# Reshaping a Minibinder for a Glyoxalase-Like Domain

Our target is a glyoxalase-like domain protein from bacteria, and the binder is a minibinder of 72 residues. Here are the two chains, each numbered from its first residue.

Target: MQTHYLEIVTPDVDATCSALERIHGTTFSDPQMELGDARIAEMSDGGTIGVRAPMHSAEEAVARPYVLVEDIDAAVEAAREAGGEIALPPMEIPGRGKCAIYLLGGNQFGLWQTLP

Starting binder: SILDDDDERKLFIFEHDGDVYVLIKDGDDIEVIEATWGIAFAYAAVLKGRYEIIFSDDLSEEELEELYEFVQ

The predicted pose of the binder on its target:
């Protein structure tokens, strides 16, 4: 099991990115439109962390992991069979693959299928 | 009407009777999804460059009443 994308939603994007750069010795990009204007950094294991602003003042800050899967449709069905609730069905992220979100145990979990 | 037919793609996020909804309009096609605030904003983040994202606080009460017809 590998986290492909870690999504951080925070009202303080630039401050958070600066802190993470200092803590971990990384560099965050310019905003990426296809990721909700997230600034991203590569993780040493091959995954990506993204830091974005809330889309609206009512959006709560969150850290949402997206686990890499080979077949997102099969993974969604497996999540449903395990008692998860599918909250976001598989949706295309242009240039990056597909993502989905399921709810389990009071938490939000992501799934990510990269481009072939 | 905010839901009149045109070639525009719009995503509306609104609350009605304590439930949160995402209404996705693609021309004549309308899909309504019951969500939480967090999931509604995930839809917005994913569709932002392809859809116009419209939050309920930008709508008049008359416009909101149009959306309410879809969720009874």
């Amino acid at each position: 099991m590998q986290t492909h994308y870690l999504e951080i939603v925070t009202p303080d994007v630039d401050a958070t990115c600066s802190a993470l750069e200092r803590i971990h010795g990384t560099t965050f990009s310019d905003p990426q439109m296809e990721l909700g204007d997230a600034r991203i950094a590569e993780m040493s294991d091959g995954g990506t962390i993204g830091v974005r602003a809330p889309m609206h003042s009512a959006e709560e800050a969150v850290a949402r992991p997206y686990v890499l899967v080979e077949d997102i449709d099969a993974a969604v069905e497996a999540a449903r069979e395990a008692g998860g609730e599918i909250a976001l069905p598989p949706m295309e992220i242009p240039g990056r693959g597909k993502c989905a979100i399921y709810l389990l145990g009071g938490n939000q979990f992501g799934l990510w299928q990269t481009l072939p | 009407s905010i839901l009149d037919d045109d070639d525009e793609r719009k995503l509306f996020i609104f609350e009605h009777d304590g439930d949160v909804y995402v209404l996705i309009k693609d021309g004549d096609d309308i899909e309504v999804i019951e969500a939480t605030w967090g999931i509604a904003f995930a839809y917005a983040a994913v569709l932002k460059g392809r859809y116009e994202i419209i939050f309920s606080d930008d709508l008049s009460e008359e416009e909101l009443e149009e959306l309410y017809e879809f969720v009874q």

The structures and the changes in binding both come from a computer model; nothing here has been tested in the lab.

Let's look at the site. Most of the binder's contacts come from one helix. Near its start, F41 lies over the target's M55, H56, A58 and E59. Further along, A44 and A45 sit close to M55, with A45 also against R52. Y43, V46 and L47 face a greasy strand region around L88, M91 and I93, and I39 meets A87. K48 forms a salt bridge with the target's D37. Beyond the helix, F55 rests on M55 and H56, and D57 hydrogen-bonds to H56.

Each step starts from the best design so far, and a swap is kept only if the prediction improves.

## F41H with A45G

The first step changes two helix positions. F41 covers M55, H56, A58 and E59 of the target, while A45 touches R52 and M55. With both swaps in, the design is predicted to bind more weakly, so the start stays the best design so far. The model can't place either new residue with confidence. Glycine lacks alanine's methyl group and makes a helix more flexible, which may contribute, but the pair can't be separated.

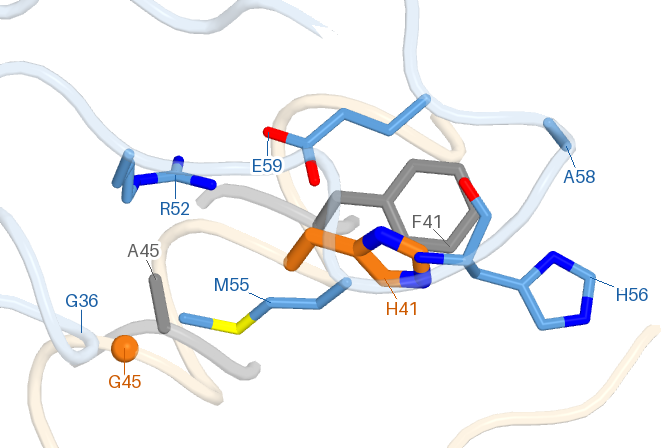
F41H and A45G, with the old side chains in gray, the new ones in orange and the target's G36, R52, M55, H56, A58 and E59 in blue. These views use one predicted model apiece and draw its polar contacts as dashes; the text follows the consensus of the predictions, so the two can differ.

## A44Q

A44 is a small helix residue whose methyl group sits against the target's M55. Here it becomes glutamine. Predicted affinity falls sharply, and the swap is dropped. The glutamine has no reliable position in the model. A likely reason is that a long, polar side chain suits neither the space nor the greasy surface that alanine meets at M55.

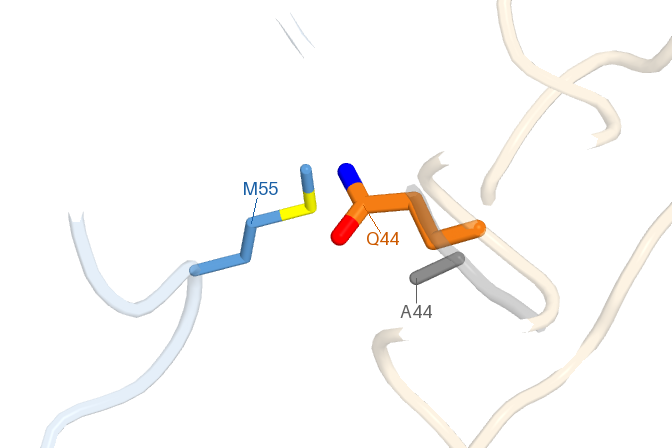
A44Q beside the target's M55.

## F55W

F55, on a binder strand, lies against the target's M55 and H56. The swap trades one aromatic for a larger one. The modelled interaction comes out about as strong as before, so the swap isn't carried forward. W55 keeps both contacts, though F41 loses its touch on M55 and D57 no longer rests against H56. Both side chains are aromatic and largely nonpolar, which probably explains how little changes.

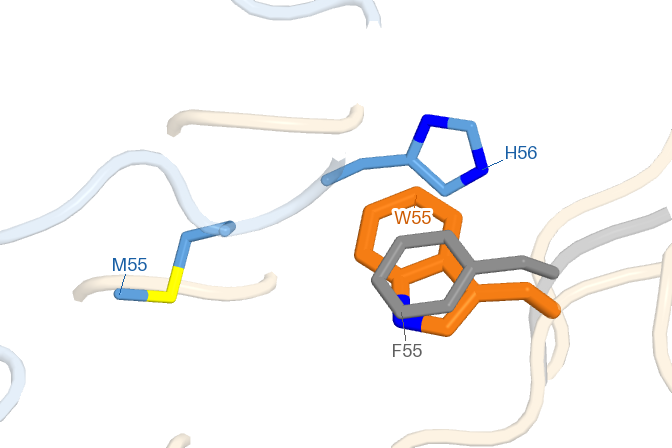
F55W beside the target's M55 and H56.

## F41A

Back to position 41, where phenylalanine spans M55, H56, A58 and E59. This time it becomes alanine, alone. The design is now predicted to bind much more tightly, and F41A becomes part of the best design so far. A41 still touches M55 and E59, and the binder's W37 now reaches H56 and A58. The inference is about size: a smaller residue at 41 seems to leave room for its neighbor to cover that part of the target.

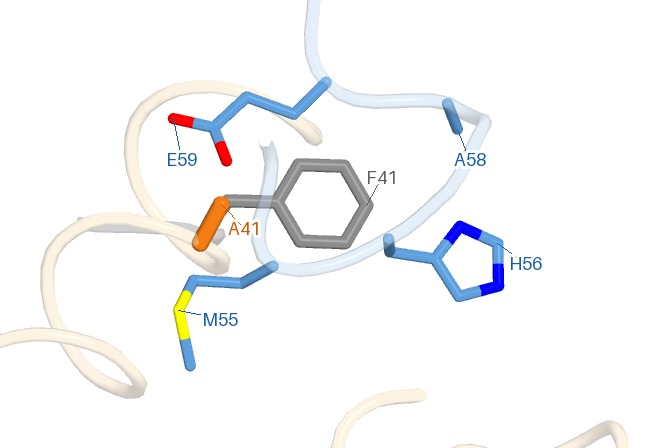
F41A beside the target's M55, H56, A58 and E59.

## D57W

D57 sits in a binder loop, where it hydrogen-bonds to the target's H56 and rests against it. Tryptophan takes its place. The modelled interaction gets far weaker, and the aspartate stays. W57 still lies against H56, but the hydrogen bond is gone. The whole pose shifts too, with A41 leaving M55 and V46 leaving M91. Swapping a small, charged residue for a bulky, uncharged one is the probable cause.

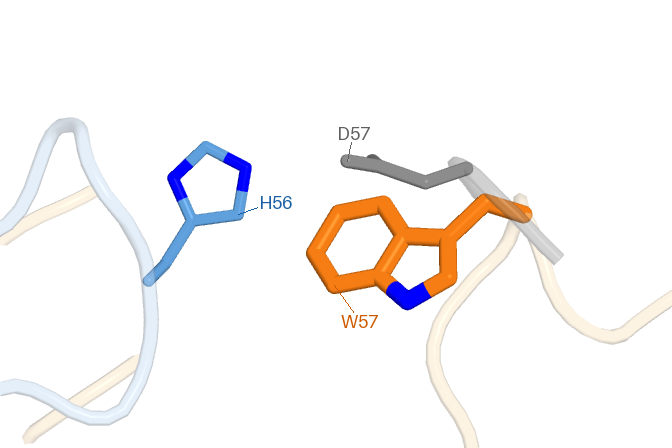
D57W beside the target's H56.

## R50Q

R50, in the loop after the helix, uses its side chain to hydrogen-bond to the backbone of the target's E92, and it also touches P94. Glutamine is shorter and uncharged. Predicted affinity barely moves, so arginine remains for now. Q50 keeps P94 but gives up the bond at E92, while Y43's side chain picks up a hydrogen bond to the backbone of A87. That gain may offset the loss.

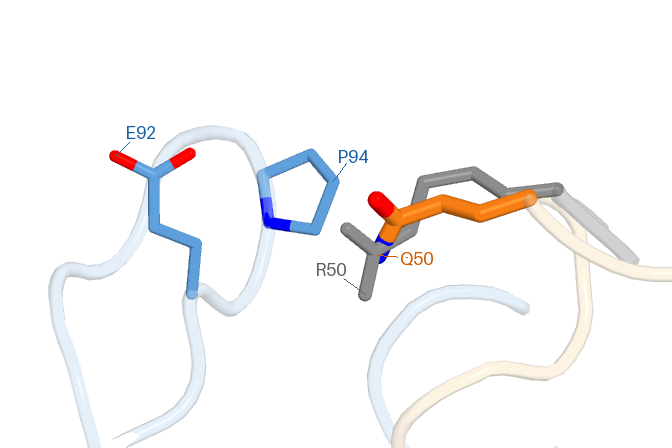
R50Q beside the target's E92 and P94.

## A41M with Y43I

Two helix residues change together. A41 touches M55 and E59; Y43 lies against L88 and M91. The pair scores far below the best design so far in the model, and neither swap is kept. M41 actually adds H56 to its contacts, and I43 holds on to L88 and M91. Elsewhere, A45 loses M55, V46 loses M91, and R50 loses its bond to the backbone of E92. Isoleucine has neither tyrosine's ring nor its hydroxyl, which may matter, but the methionine could be at fault as well.

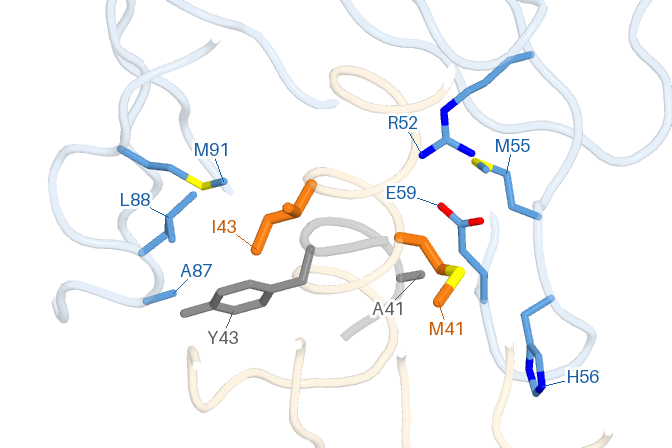
A41M and Y43I beside the target's R52, M55, H56, E59, A87, L88 and M91.

## I33F with R50I

I33 is a strand residue with no lasting contact to the target, and R50 is the loop residue that bonds to the backbone of E92 and touches P94. Together, the swaps are predicted to weaken binding greatly, and both are set aside. F33 still finds nothing to hold. I50 stays on P94 without the hydrogen bond, and V46 slips off M91. Losing the E92 bond can't be the whole story, since R50Q lost it at no clear cost. Isoleucine's side chain, though, can't hydrogen-bond at all. F33 may also play a part.

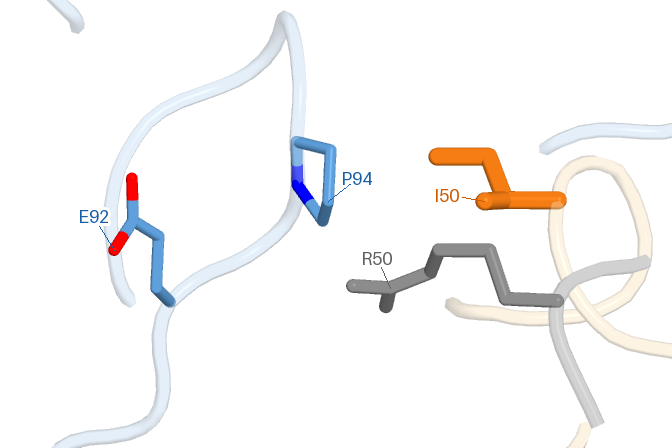
R50I beside the target's E92 and P94.

## A41I with A45P

Both alanines face the target from the helix: A41 at M55 and E59, A45 at R52 and M55. Isoleucine and proline replace them. The design is expected to bind far more weakly, so the alanines stay. Neither new residue settles into a trustworthy position. Proline tends to disrupt a helix, which makes it a strong suspect, but isoleucine's added bulk can't be cleared.

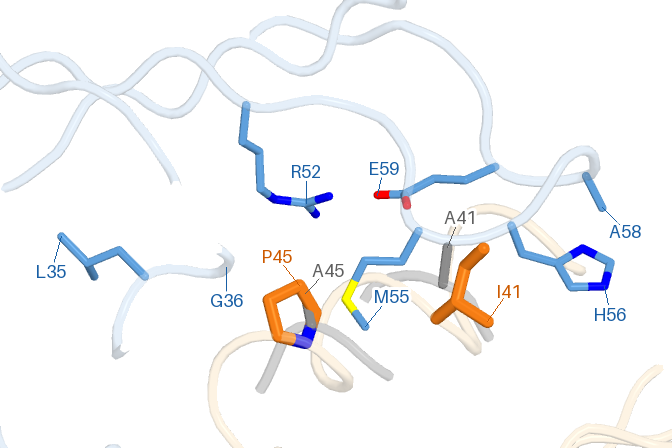
A41I and A45P beside the target's L35, G36, R52, M55, H56, A58 and E59.

## L47M with R50Q

L47 sits against the target's M91 near the end of the helix. R50 bonds to the backbone of E92 and touches P94. Changed together, they raise predicted affinity, and both swaps join the best design so far. M47 now covers I93 and P94, and Q50's side chain hydrogen-bonds to the backbone of P94. I33 gains M91, and I39 gains L88 and I101, while A44 loses M55 and V46 loses M91. R50Q alone made little difference, so the gain points to methionine or to the pairing. Methionine's long, flexible, greasy side chain would suit this surface.

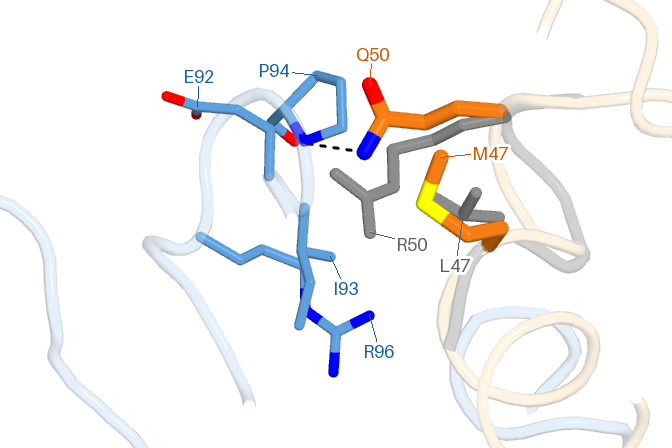
L47M and R50Q, with the old binder laid onto the new pose, beside the target's E92, I93, P94 and R96.

## G38D

G38 lies on the helix, only lightly brushing the target's E59 and R64. Aspartate adds a side chain and a negative charge. The modelled interaction becomes much weaker, and glycine is retained. Yet D38 makes new hydrogen bonds, to Q108 and to the backbone of E60. Meanwhile I33 loses M91, I39 loses L88, and Y43 loses its bond to the backbone of E92. Placing a negative charge close to acidic E59 is one plausible cost.

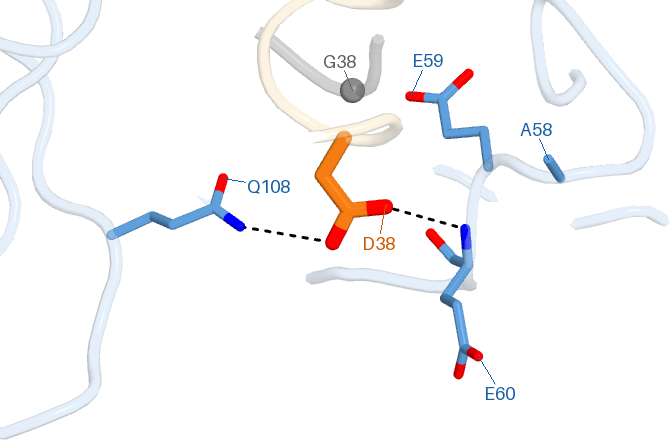
G38D beside the target's A58, E59, E60 and Q108.

## Y43H

In the best design so far, Y43 covers L88, M91 and C99, and its side chain hydrogen-bonds to the backbone of E92. Histidine replaces it. Predicted affinity drops a long way, and tyrosine keeps its place. H43 touches only L88. A44 regains M55, V46 reaches C99 and Q50 bonds to the backbone of E92, but I33 and I39 lose contacts with the strands. Histidine's smaller, more polar ring is probably a poorer cover for this greasy patch.

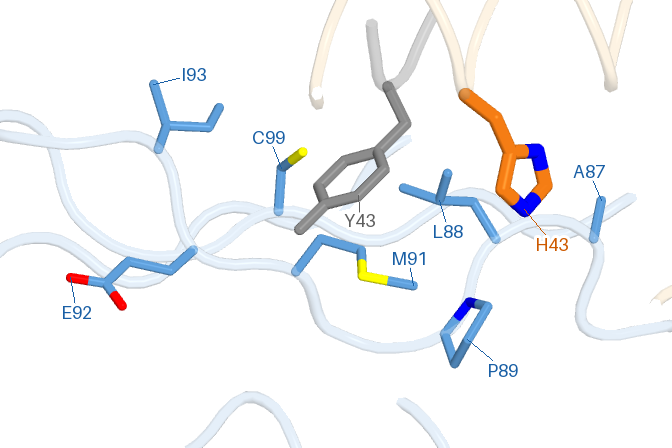
Y43H beside the target's A87, L88, P89, M91, E92, I93 and C99.

## R9K with A45Q

R9, on the binder's first strand, comes only marginally near P94. A45 touches R52 and M55, and its backbone hydrogen-bonds with that of G36. With lysine and glutamine in their places, the design is predicted to bind much more weakly, and neither swap is kept. K9 makes no lasting contact. Q45 leans on G36 but loses R52, M55 and the backbone bond, and the pose shifts. A long, polar side chain seems a poor fit where a methyl group sat, though two changes were made.

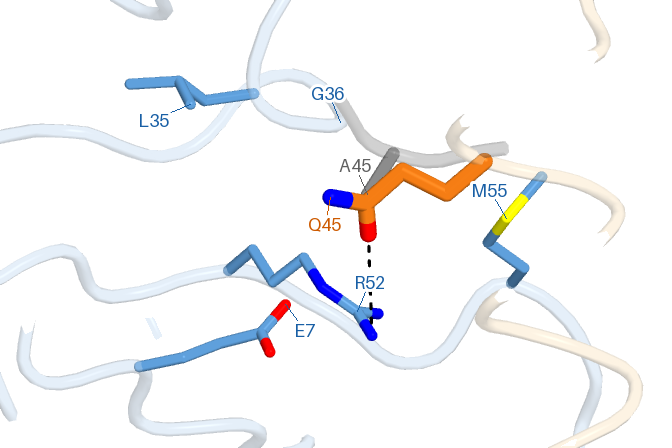
A45Q beside the target's E7, L35, G36, R52 and M55.

## R9P

The same strand arginine, with its marginal approach to P94, now becomes proline by itself. The score is level with the best design so far, so the swap isn't adopted. P9 has no lasting contact, and K48 drops its touch on G36. An arginine doing so little at the interface probably has little to lose. This also makes A45Q the likelier culprit in the previous step, although R9K was never tried alone.

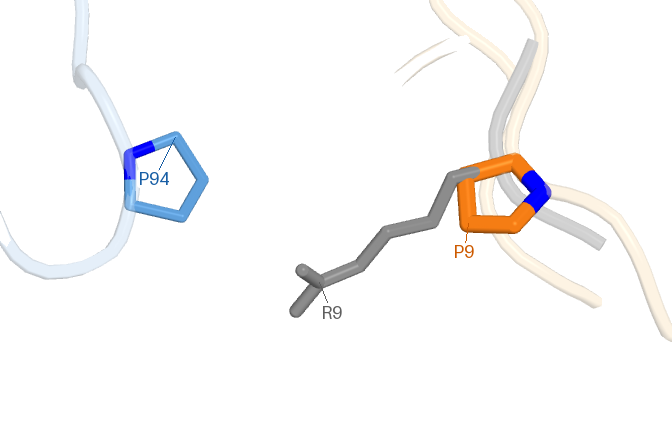
R9P beside the target's P94.

## W37L

W37 is the helix residue that covers the target's H56 and A58. Leucine is also greasy, but smaller and not aromatic. The design is predicted to bind more tightly, and W37L enters the best design so far. L37 touches the same two residues, H56 and A58, so the contacts don't explain the gain. What they do suggest is that tryptophan's extra size isn't needed here.

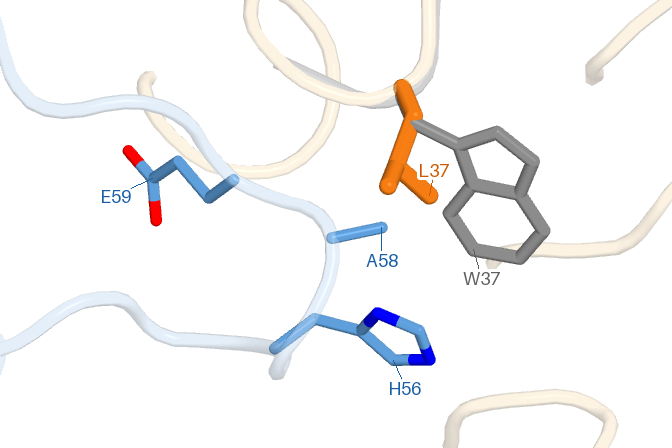
W37L beside the target's H56, A58 and E59.

## D57S

D57 again, with its hydrogen bond to H56. Serine is small and polar, but carries no charge. Modelled binding weakens severely, and aspartate remains. S57 makes no lasting contact with the target, and K48 loses G36. The shorter, uncharged side chain apparently can't replace what aspartate does at H56.

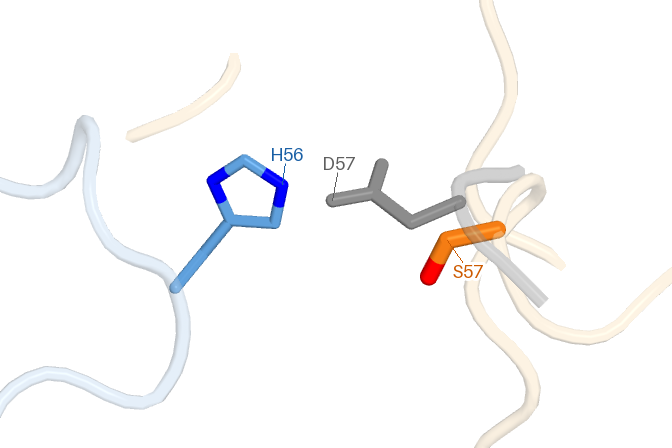
D57S beside the target's H56.

## E31M with A41Q

E31 is a strand residue with a glancing approach to M91, and A41 is the small helix residue on M55 and E59. Methionine and glutamine take over. The pair scores far below the best design so far in the model, and both swaps are rejected. Neither new side chain can be placed with confidence. Glutamine is longer and more polar than the alanine beside M55, a reasonable suspect, but E31M may share the blame.

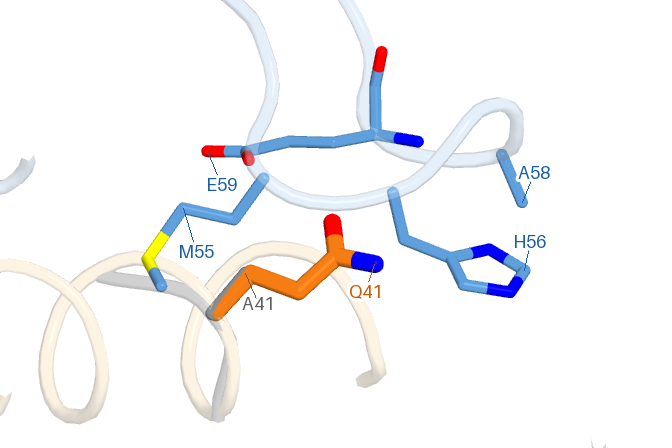
A41Q beside the target's M55, H56, A58 and E59.

## The design that comes out ahead

The overall best design carries four swaps from the start: W37L, F41A, L47M and R50Q. It is predicted to bind far more tightly than the starting binder.

Final binder: SILDDDDERKLFIFEHDGDVYVLIKDGDDIEVIEATLGIAAAYAAVMKGQYEIIFSDDLSEEELEELYEFVQ

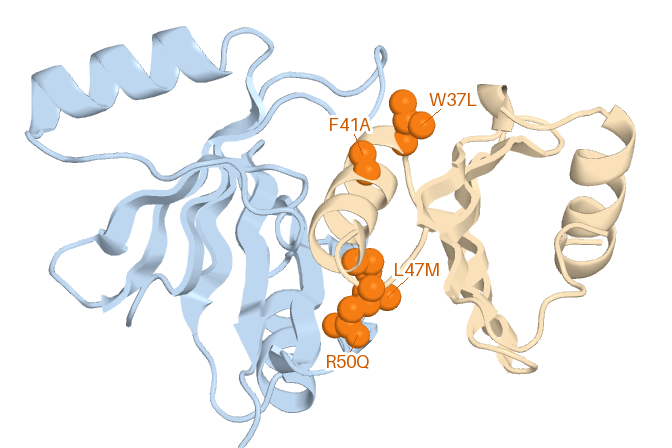
The whole final complex, with the target in pale blue, the binder in pale orange and the side chains that differ from the start as orange spheres.

## What this target wants from a binder

The predictions favor a helix that sits close to the target, with small residues where it meets M55. Alanine at 44 looks important, since glutamine alone costs a great deal. Alanine at 45 also seems best, though each alternative there came with a second swap. At 41, alanine clearly beats phenylalanine; histidine, methionine, isoleucine and glutamine all appeared in weaker designs, but never alone. Glycine at 38 is favored over aspartate, even though aspartate gains hydrogen bonds.

Around this close contact, the predictions favor greasy cover. Leucine at 37 suits H56 and A58, and either large aromatic serves at 55. Tyrosine at 43 covers L88, M91 and C99 while bonding to the backbone of E92, and histidine is a poor substitute. Methionine at 47 appears to suit I93 and P94, at least alongside glutamine at 50.

Polar groups pay off in particular places. Aspartate at 57 answers H56, and both replacements tried there are costly. K48 keeps its salt bridge with D37, a contact no step tests directly.

The things to avoid, then, are long polar side chains against M55, added negative charge near E59, and the loss of aspartate at H56. It's also worth remembering that a longer list of contacts doesn't guarantee a better prediction.